# Fitting a nanobody to a LIM domain protein

An exposed leucine sat at the end of the target's last helix, its oily side chain just ahead of a charged tail. The target was a LIM zinc-binding domain-containing protein from leotiomyceta, and the binder was a nanobody. All structures and binding effects here were computed, not measured, and may be mistaken.

Target sequence: MASESRNSHEDSAVPQKDSDQIQTPPPKFVVVKVFDSKRELTLHRLSSSTPFTCGRCNKDKTAKLVATYRNHWNDLRCNACYGELLLKD

Starting nanobody: QLQLVESGGGLVQAGGSLRLSCTASGSVYAMGWFRQGPGKEREFVASILWSDGDTYYADSVKGRFTISRDNAKNTLYLQMNSLKSEDTAVYYCAALGSTSGGELKTHWGKGTRVTVSS

Here is the predicted structure of the unmutated complex.
């Protein structure tokens, strides 16, 4: 995956960050499986239970499954939120 | 196109158990259960990814409810144990599937009523 952090000191008027900037998982997230994206959510299975904060419910979770919204590792969804969002229109 | 038929609802005493079923008429990518209690908004209960069976639960039901599937019967189950009066609701089956135009869309069943008496 061609993915690297951009040095974003400011919001640029030109570059589109959401589709052209692929964030890599931070080192603590060791991904062993990536599921097909649905509804802009991409579920990942991790090698071990890993702590994170859900960007939707704002609760701290520790789990082996975590979803990114729009491939952004700073915008995560816990299992309950992912399961709900997958089935909502 | 995709049809969902729920069954298994009924009247049960607090502390009791029920099992809900939902049969889908076609291919699905995920299925789940939502519920709507009296005077409340519809809320998520549980869901399952169809191909690999990973499950997701609302906090309010974790440990008491178990979602499962039978691929051969194209049927979703919800085993509800340790039922509480707060679980009283109409339970709706939901499924993510393709429309005839190829678009992914959530399809809904008509619902099955669960009443938990204390």
């Amino acid at each position: 995956m061609a993915s690297e952090s951009r040095n974003s000191h400011e919001d640029s008027a030109v570059p589109q960050k959401d589709s052209d900037q692929i964030q890599t998982p931070p080192p603590k997230f060791v991904v062993v499986k990536v599921f097909d994206s649905k509804r802009e959510l991409t579920l990942h299975r991790l090698s071990s239970s890993t702590p994170f904060t859900c960007g939707r419910c704002n609760k701290d979770k520790t789990a082996k499954l975590v979803a990114t919204y729009r491939n952004h590792w700073n915008d995560l969804r816990c299992n309950a939120c992912y399961g709900e969002l997958l089935l909502k229109d | 196109q995709l049809q969902l038929v729920e069954s298994g609802g009924g009247l049960v005493q607090a502390g009791g158990s029920l099992r809900l079923s939902c049969t889908a008429s076609g291919s699905v990518y995920a299925m789940g259960w939502f519920r709507q209690g009296p005077g409340k908004e519809r809320e998520f209960v549980a869901s399952i990814l169809w191909s690999d069976g990973d499950t997701y639960y609302a906090d309010s039901v974790k440990g008491r409810f178990t979602i499962s599937r039978d691929n051969a019967k194209n049927t979703l189950y919800l085993q509800m144990n340790s039922l509480k009066s707060e679980d009283t609701a109409v339970y709706y089956c939901a499924a993510l599937g393709s429309t005839s135009g190829g678009e992914l869309k959530t399809h809904w069943g008509k619902g099955t009523r669960v009443t938990v008496s204390s």

Numbering ran sequentially along each chain, not by an antibody scheme. That leucine, target L87, lay against binder F34 and T106, while binder F44, S47 and Y56 lined the same helix. Each trial made swaps in the template, the best nanobody so far.

## Trial 1

S51K and D54L, both in CDR2, ranked higher and became the template. Position 54 traded a salt bridge with target R45 and contact with L65 for packing against target F35, a ring that plausibly suited leucine. Position 51 made no stable contact either way, though neither swap was tested alone.

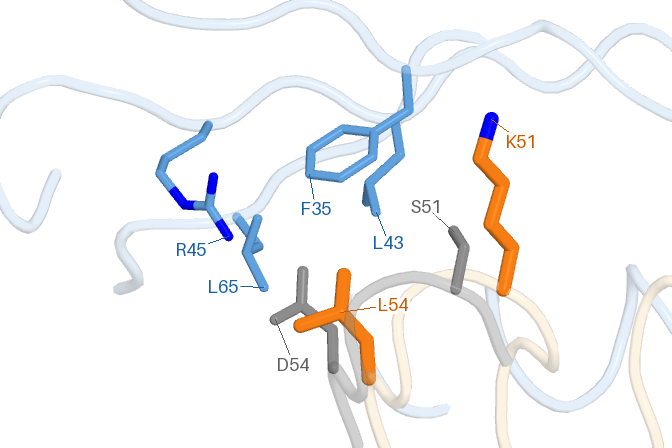
D54L and S51K, with old side chains gray, new ones orange, and target F35, L43, R45 and L65 blue. In every panel, a dashed line is a polar contact in that particular model; the discussion ignores those that don't recur across predictions.

## Trial 2

With G32Y and L49Y, computed binding went down sharply. Binder G32 had grazed target L87, and L49 had rested on target L86. The variant could not be placed reliably, perhaps because two added rings crowded the helix.

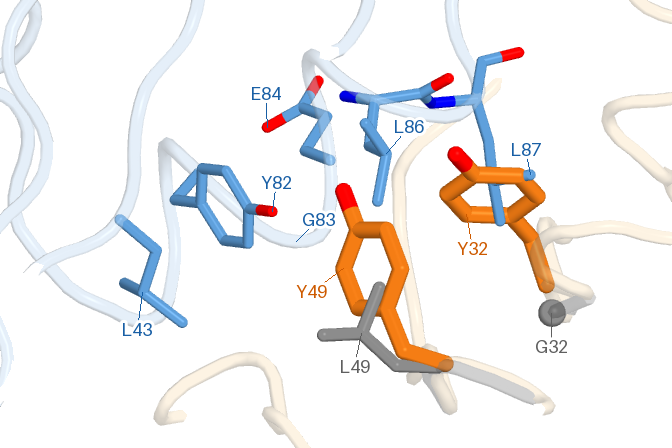
G32Y and L49Y laid onto the template's pose, near target Y82, L86 and L87.

## Trial 3

G32L and A94F scored far below the template. Both small residues had lightly touched target L87, and enlarging them left no dependable binding pose. They may have been leaving the space that this leucine needed.

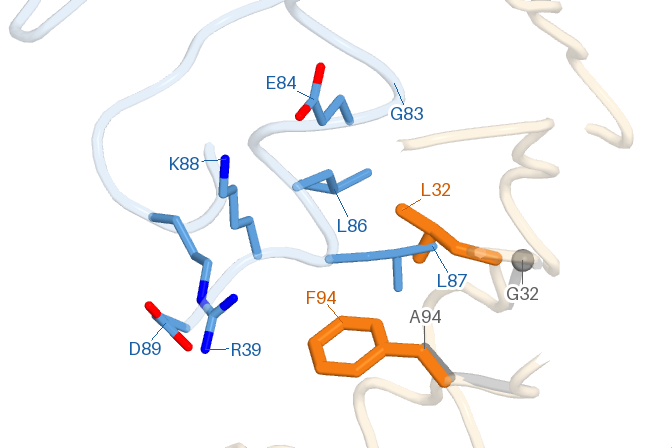
G32L and A94F laid onto the template's pose, near target L86, L87 and K88.

## Trial 4

M31L and T106Y were predicted to impair binding greatly. M31 had only brushed target L87, whereas T106, in CDR3, had packed against it and hydrogen-bonded to its backbone and to target R39. The new pose was uncertain, but tyrosine probably could not put its hydroxyl where threonine had.

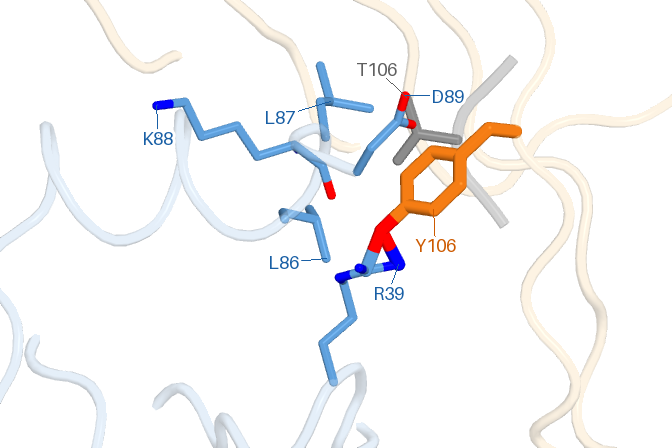
T106Y beside target R39, L87 and D89.

## Trial 5

L49I and L96N ranked about level with the template and were not kept. Isoleucine preserved the contact with target L86. Asparagine replaced packing against target R39 and L86 with a hydrogen bond to the L86 backbone, possibly an even exchange.

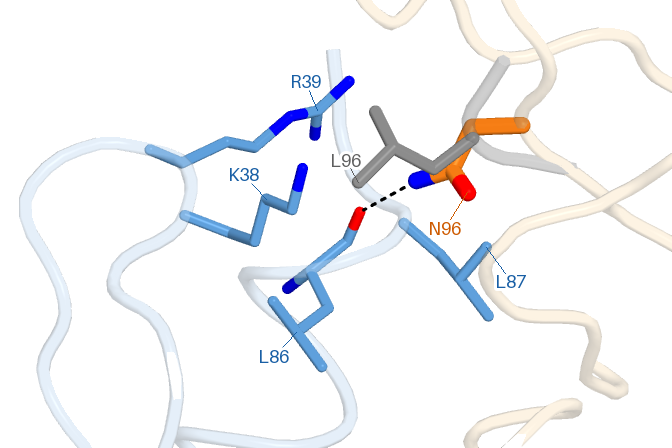
L96N with target K38, R39, L86 and L87.

## Trial 6

The variant with A95W and T106I was expected to be a much weaker binder. Isoleucine lay against target L87 and K88 but, lacking a hydroxyl, lost the hydrogen bonds to target R39 and the L87 backbone. Tryptophan still only skimmed L87, apparently offering little in return.

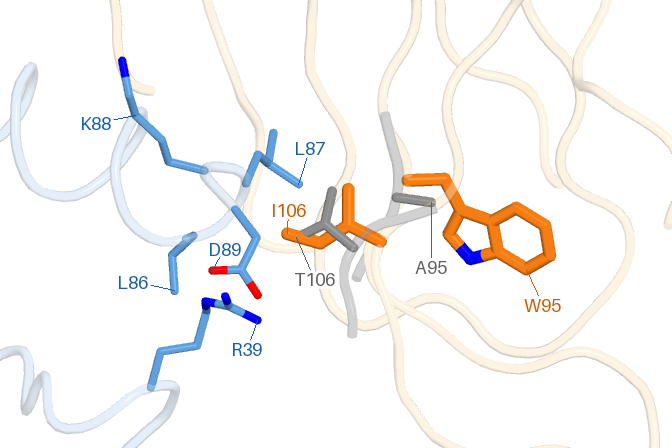
A95W and T106I near target R39, L87 and K88.

## Trial 7

S100P and L104W, both in CDR3, were predicted to improve binding and were carried forward. L104 had scarcely reached target R39, while tryptophan settled against target K38, whose long, positive side chain can pair well with an aromatic ring. Binder Y29 also gained contact with target L86, and W108 a hydrogen bond to target D89. Position 100 had no lasting contact, though proline may have stiffened the loop.

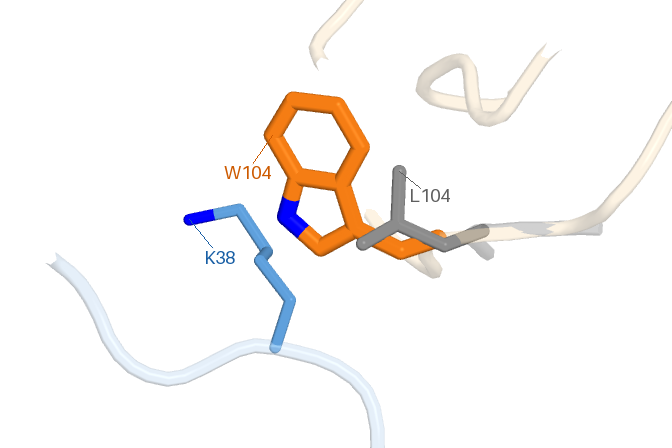
L104W beside target K38.

## Trial 8

Y29S and K51S ranked lower. In CDR1, Y29 had hydrogen-bonded to the target D36 backbone and covered D36, K38 and L86, while serine merely grazed K38. Binder W104 also lost its packing there. Position 51 remained off the interface, making the missing tyrosine the likelier cause.

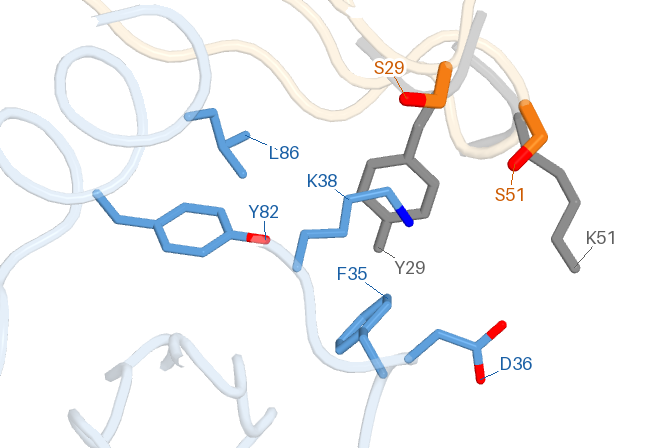
Y29S and K51S with target D36, K38 and L86.

## Trial 9

A94S and T106N sent computed binding down. Serine added a hydrogen bond to the target L87 backbone. Asparagine kept threonine's hydrogen bonds and added one to the target L86 backbone, but leaned on D89 instead of L87. The extra bonds may not have repaid the cost of burying polar groups beside a leucine.

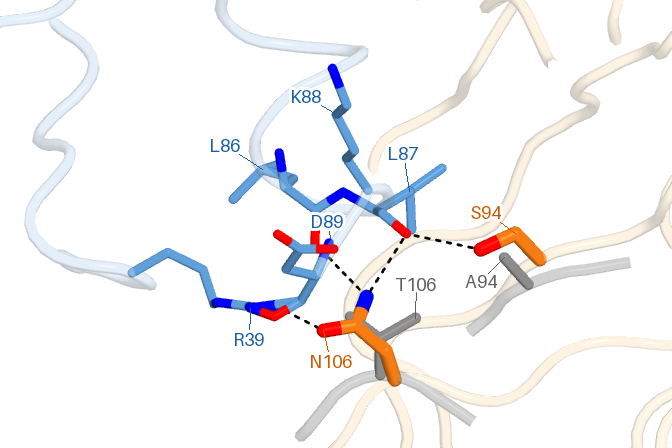
A94S and T106N near target R39, L86, L87 and D89.

## Trial 10

Y29P and L49D scored above the template and replaced it. Position 49 exchanged packing against target Y82 for a salt bridge with target K38. Proline retained only K38 among tyrosine's partners. Elsewhere, binder K105 formed a salt bridge with target D89, and W104 reached target R39. Charge pairing plausibly outweighed the packing lost around target L86.

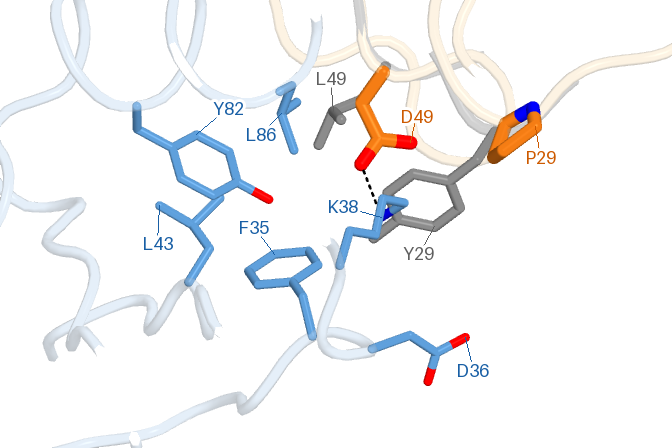
Y29P and L49D with target D36, K38, Y82 and L86.

## Trial 11

G32L and Y56R ranked far lower. Y56 had lain along target N79, Y82 and G83, with G32 next to target L87. No trustworthy pose emerged, and either the lost ring or the added bulk could have been responsible.

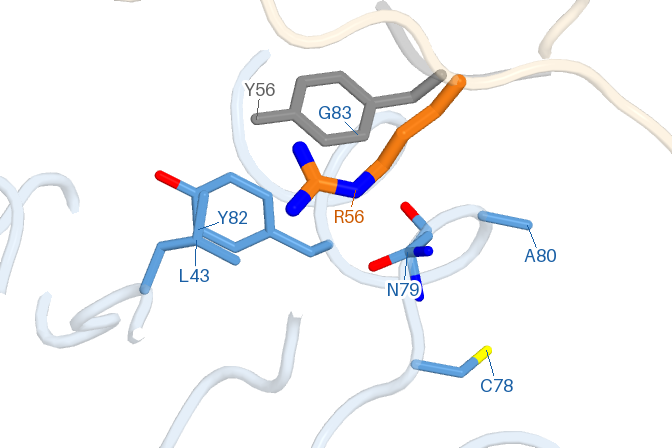
Y56R laid onto the template's pose, near target N79, Y82 and G83.

## Trial 12

P29D and W104L left computed binding essentially unchanged, so the template stayed. Aspartate only brushed target K38, and leucine lost tryptophan's hold on target K38 and R39. The contacts did not explain why these losses cost so little.

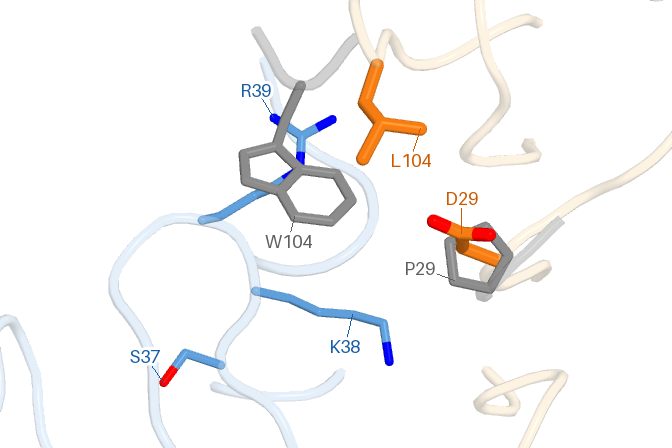
P29D and W104L beside target S37, K38 and R39.

## Trial 13

D49E and L96W were predicted to impair binding severely. D49 had paired with target K38, while L96 had nestled against target K38 and R39. Two larger side chains may have overfilled this corner, although the variant had no reliable pose to confirm it.

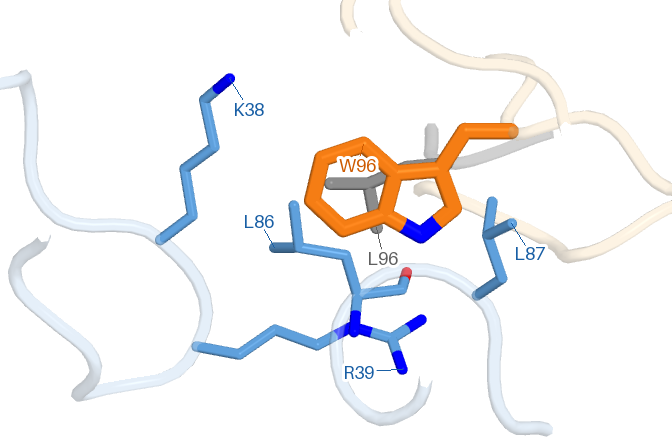
L96W with target K38, R39, L86 and L87.

## Trial 14

L54S and W104L scored below the template. Serine lost the packing against target F35 and L65, and leucine only skimmed target R39 and D89. Because W104L had been tolerated alongside P29D, the loss at position 54 seemed the likelier explanation.

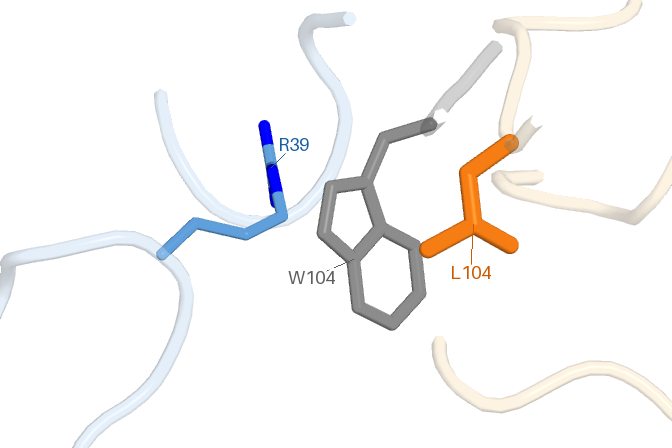
W104L near target R39, with the old binder laid onto the new pose.

## Trial 15

Y56W and L96F were expected to give a weaker binder. Tryptophan kept tyrosine's partners, added target L43 and L86, and hydrogen-bonded to target N79. However, binder positions 96 and 104 both left target K38, and binder D59 lost its salt bridge with target K59. Those losses may have outweighed the broader cover of the helix.

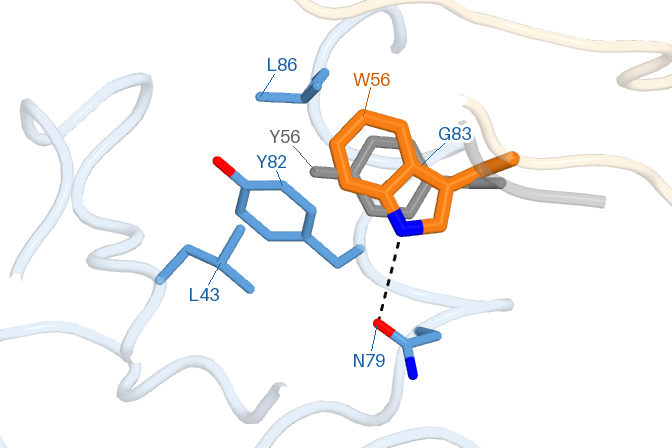
Y56W among target L43, N79, Y82, G83 and L86.

## Trial 16

After D49L and W104Y, computed binding went down steeply. Tyrosine still lay against target K38 and R39. Leucine touched target K38 and L86 but could not form aspartate's salt bridge, and the bridges to target K59 and D89 vanished too. Lost charge pairing was the most plausible reason.

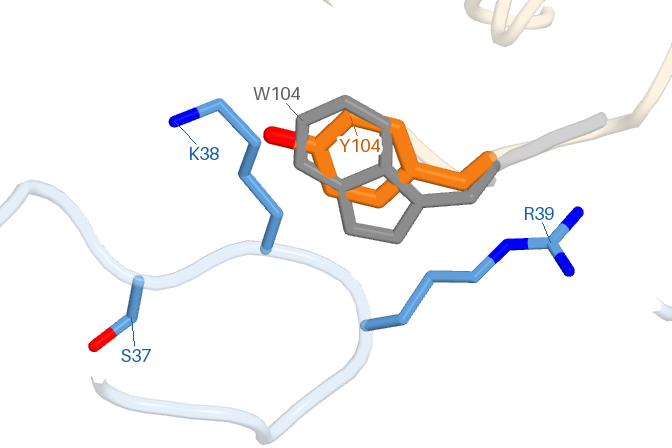
W104Y beside target S37, K38 and R39.

## Trial 17

P29A and L54Y ranked far below the template. Tyrosine kept target F35 and L65 and added a hydrogen bond to target R45. Yet binder positions 29, 96 and 104 all lost their packing against target K38, suggesting a loosened grip on that loop.

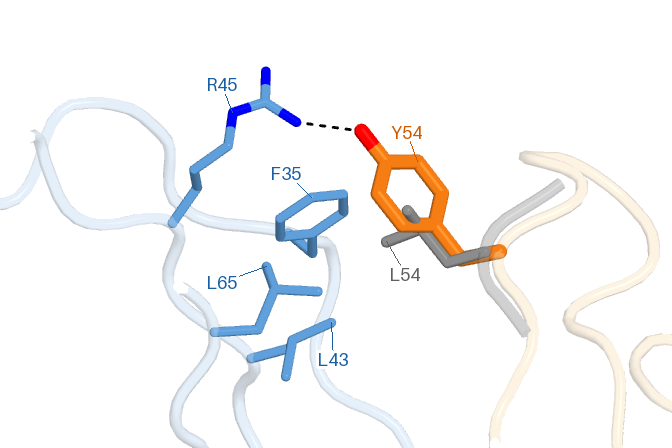
L54Y with target F35, L43, R45 and L65.

## Trial 18

G32N and L96M scored far lower. G32 had bordered target L87, and L96 had met target K38 and R39. As with every replacement of this glycine, no convincing pose was found, which again suggested crowding.

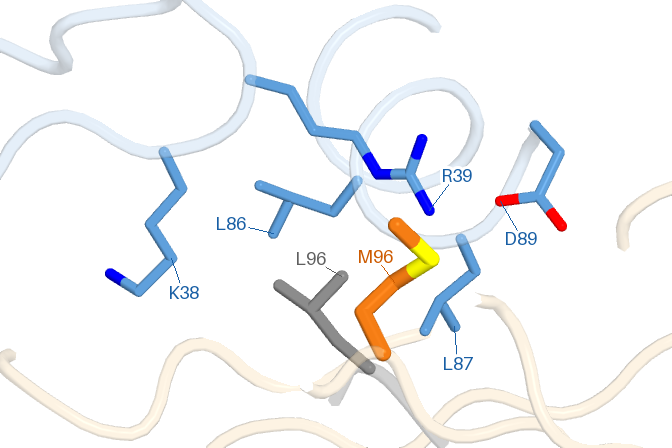
L96M laid onto the template's pose, near target K38, R39 and L87.

## The final design and what the target wants

The best design came from trial 10 and carried Y29P, L49D, S51K, D54L, S100P and L104W. It ranked far higher than the starting nanobody, with a confidently predicted interface.

Final sequence: QLQLVESGGGLVQAGGSLRLSCTASGSVPAMGWFRQGPGKEREFVASIDWKDGLTYYADSVKGRFTISRDNAKNTLYLQMNSLKSEDTAVYYCAALGSTPGGEWKTHWGKGTRVTVSS

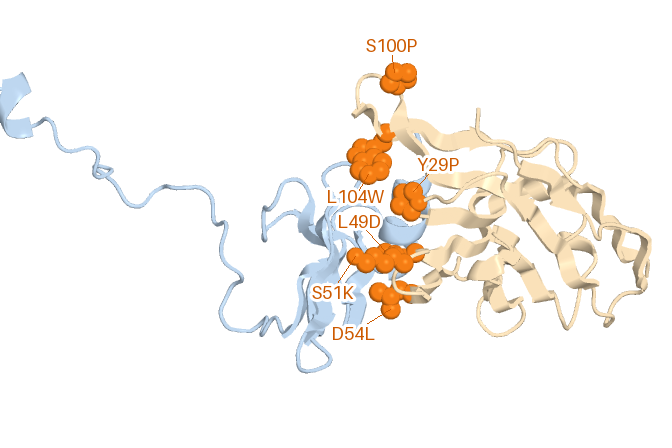
The final complex, with the target pale blue, the binder pale orange and side chains changed from the start as orange spheres.

Because swaps came in pairs, preferences at single positions remained inferences. Around target L87, the predictions favored small binder residues, G32 and A94, with T106 supplying both packing and hydrogen bonds. Aromatic binder F34, F44 and Y56 covered the helix, though the first two were never varied.

At target K38 and R39, they favored a short acid at binder position 49, with packing from P29, L96 and W104, although some substitutions at those three were tolerated. Leucine at binder position 54 suited target F35 and L65, while binder D59 and K105 paired with target K59 and D89.

The predictions argued against adding bulk at binder positions 32 and 94, replacing T106, putting aromatic rings at 96, or gaining local contacts at the expense of the hold on target K38.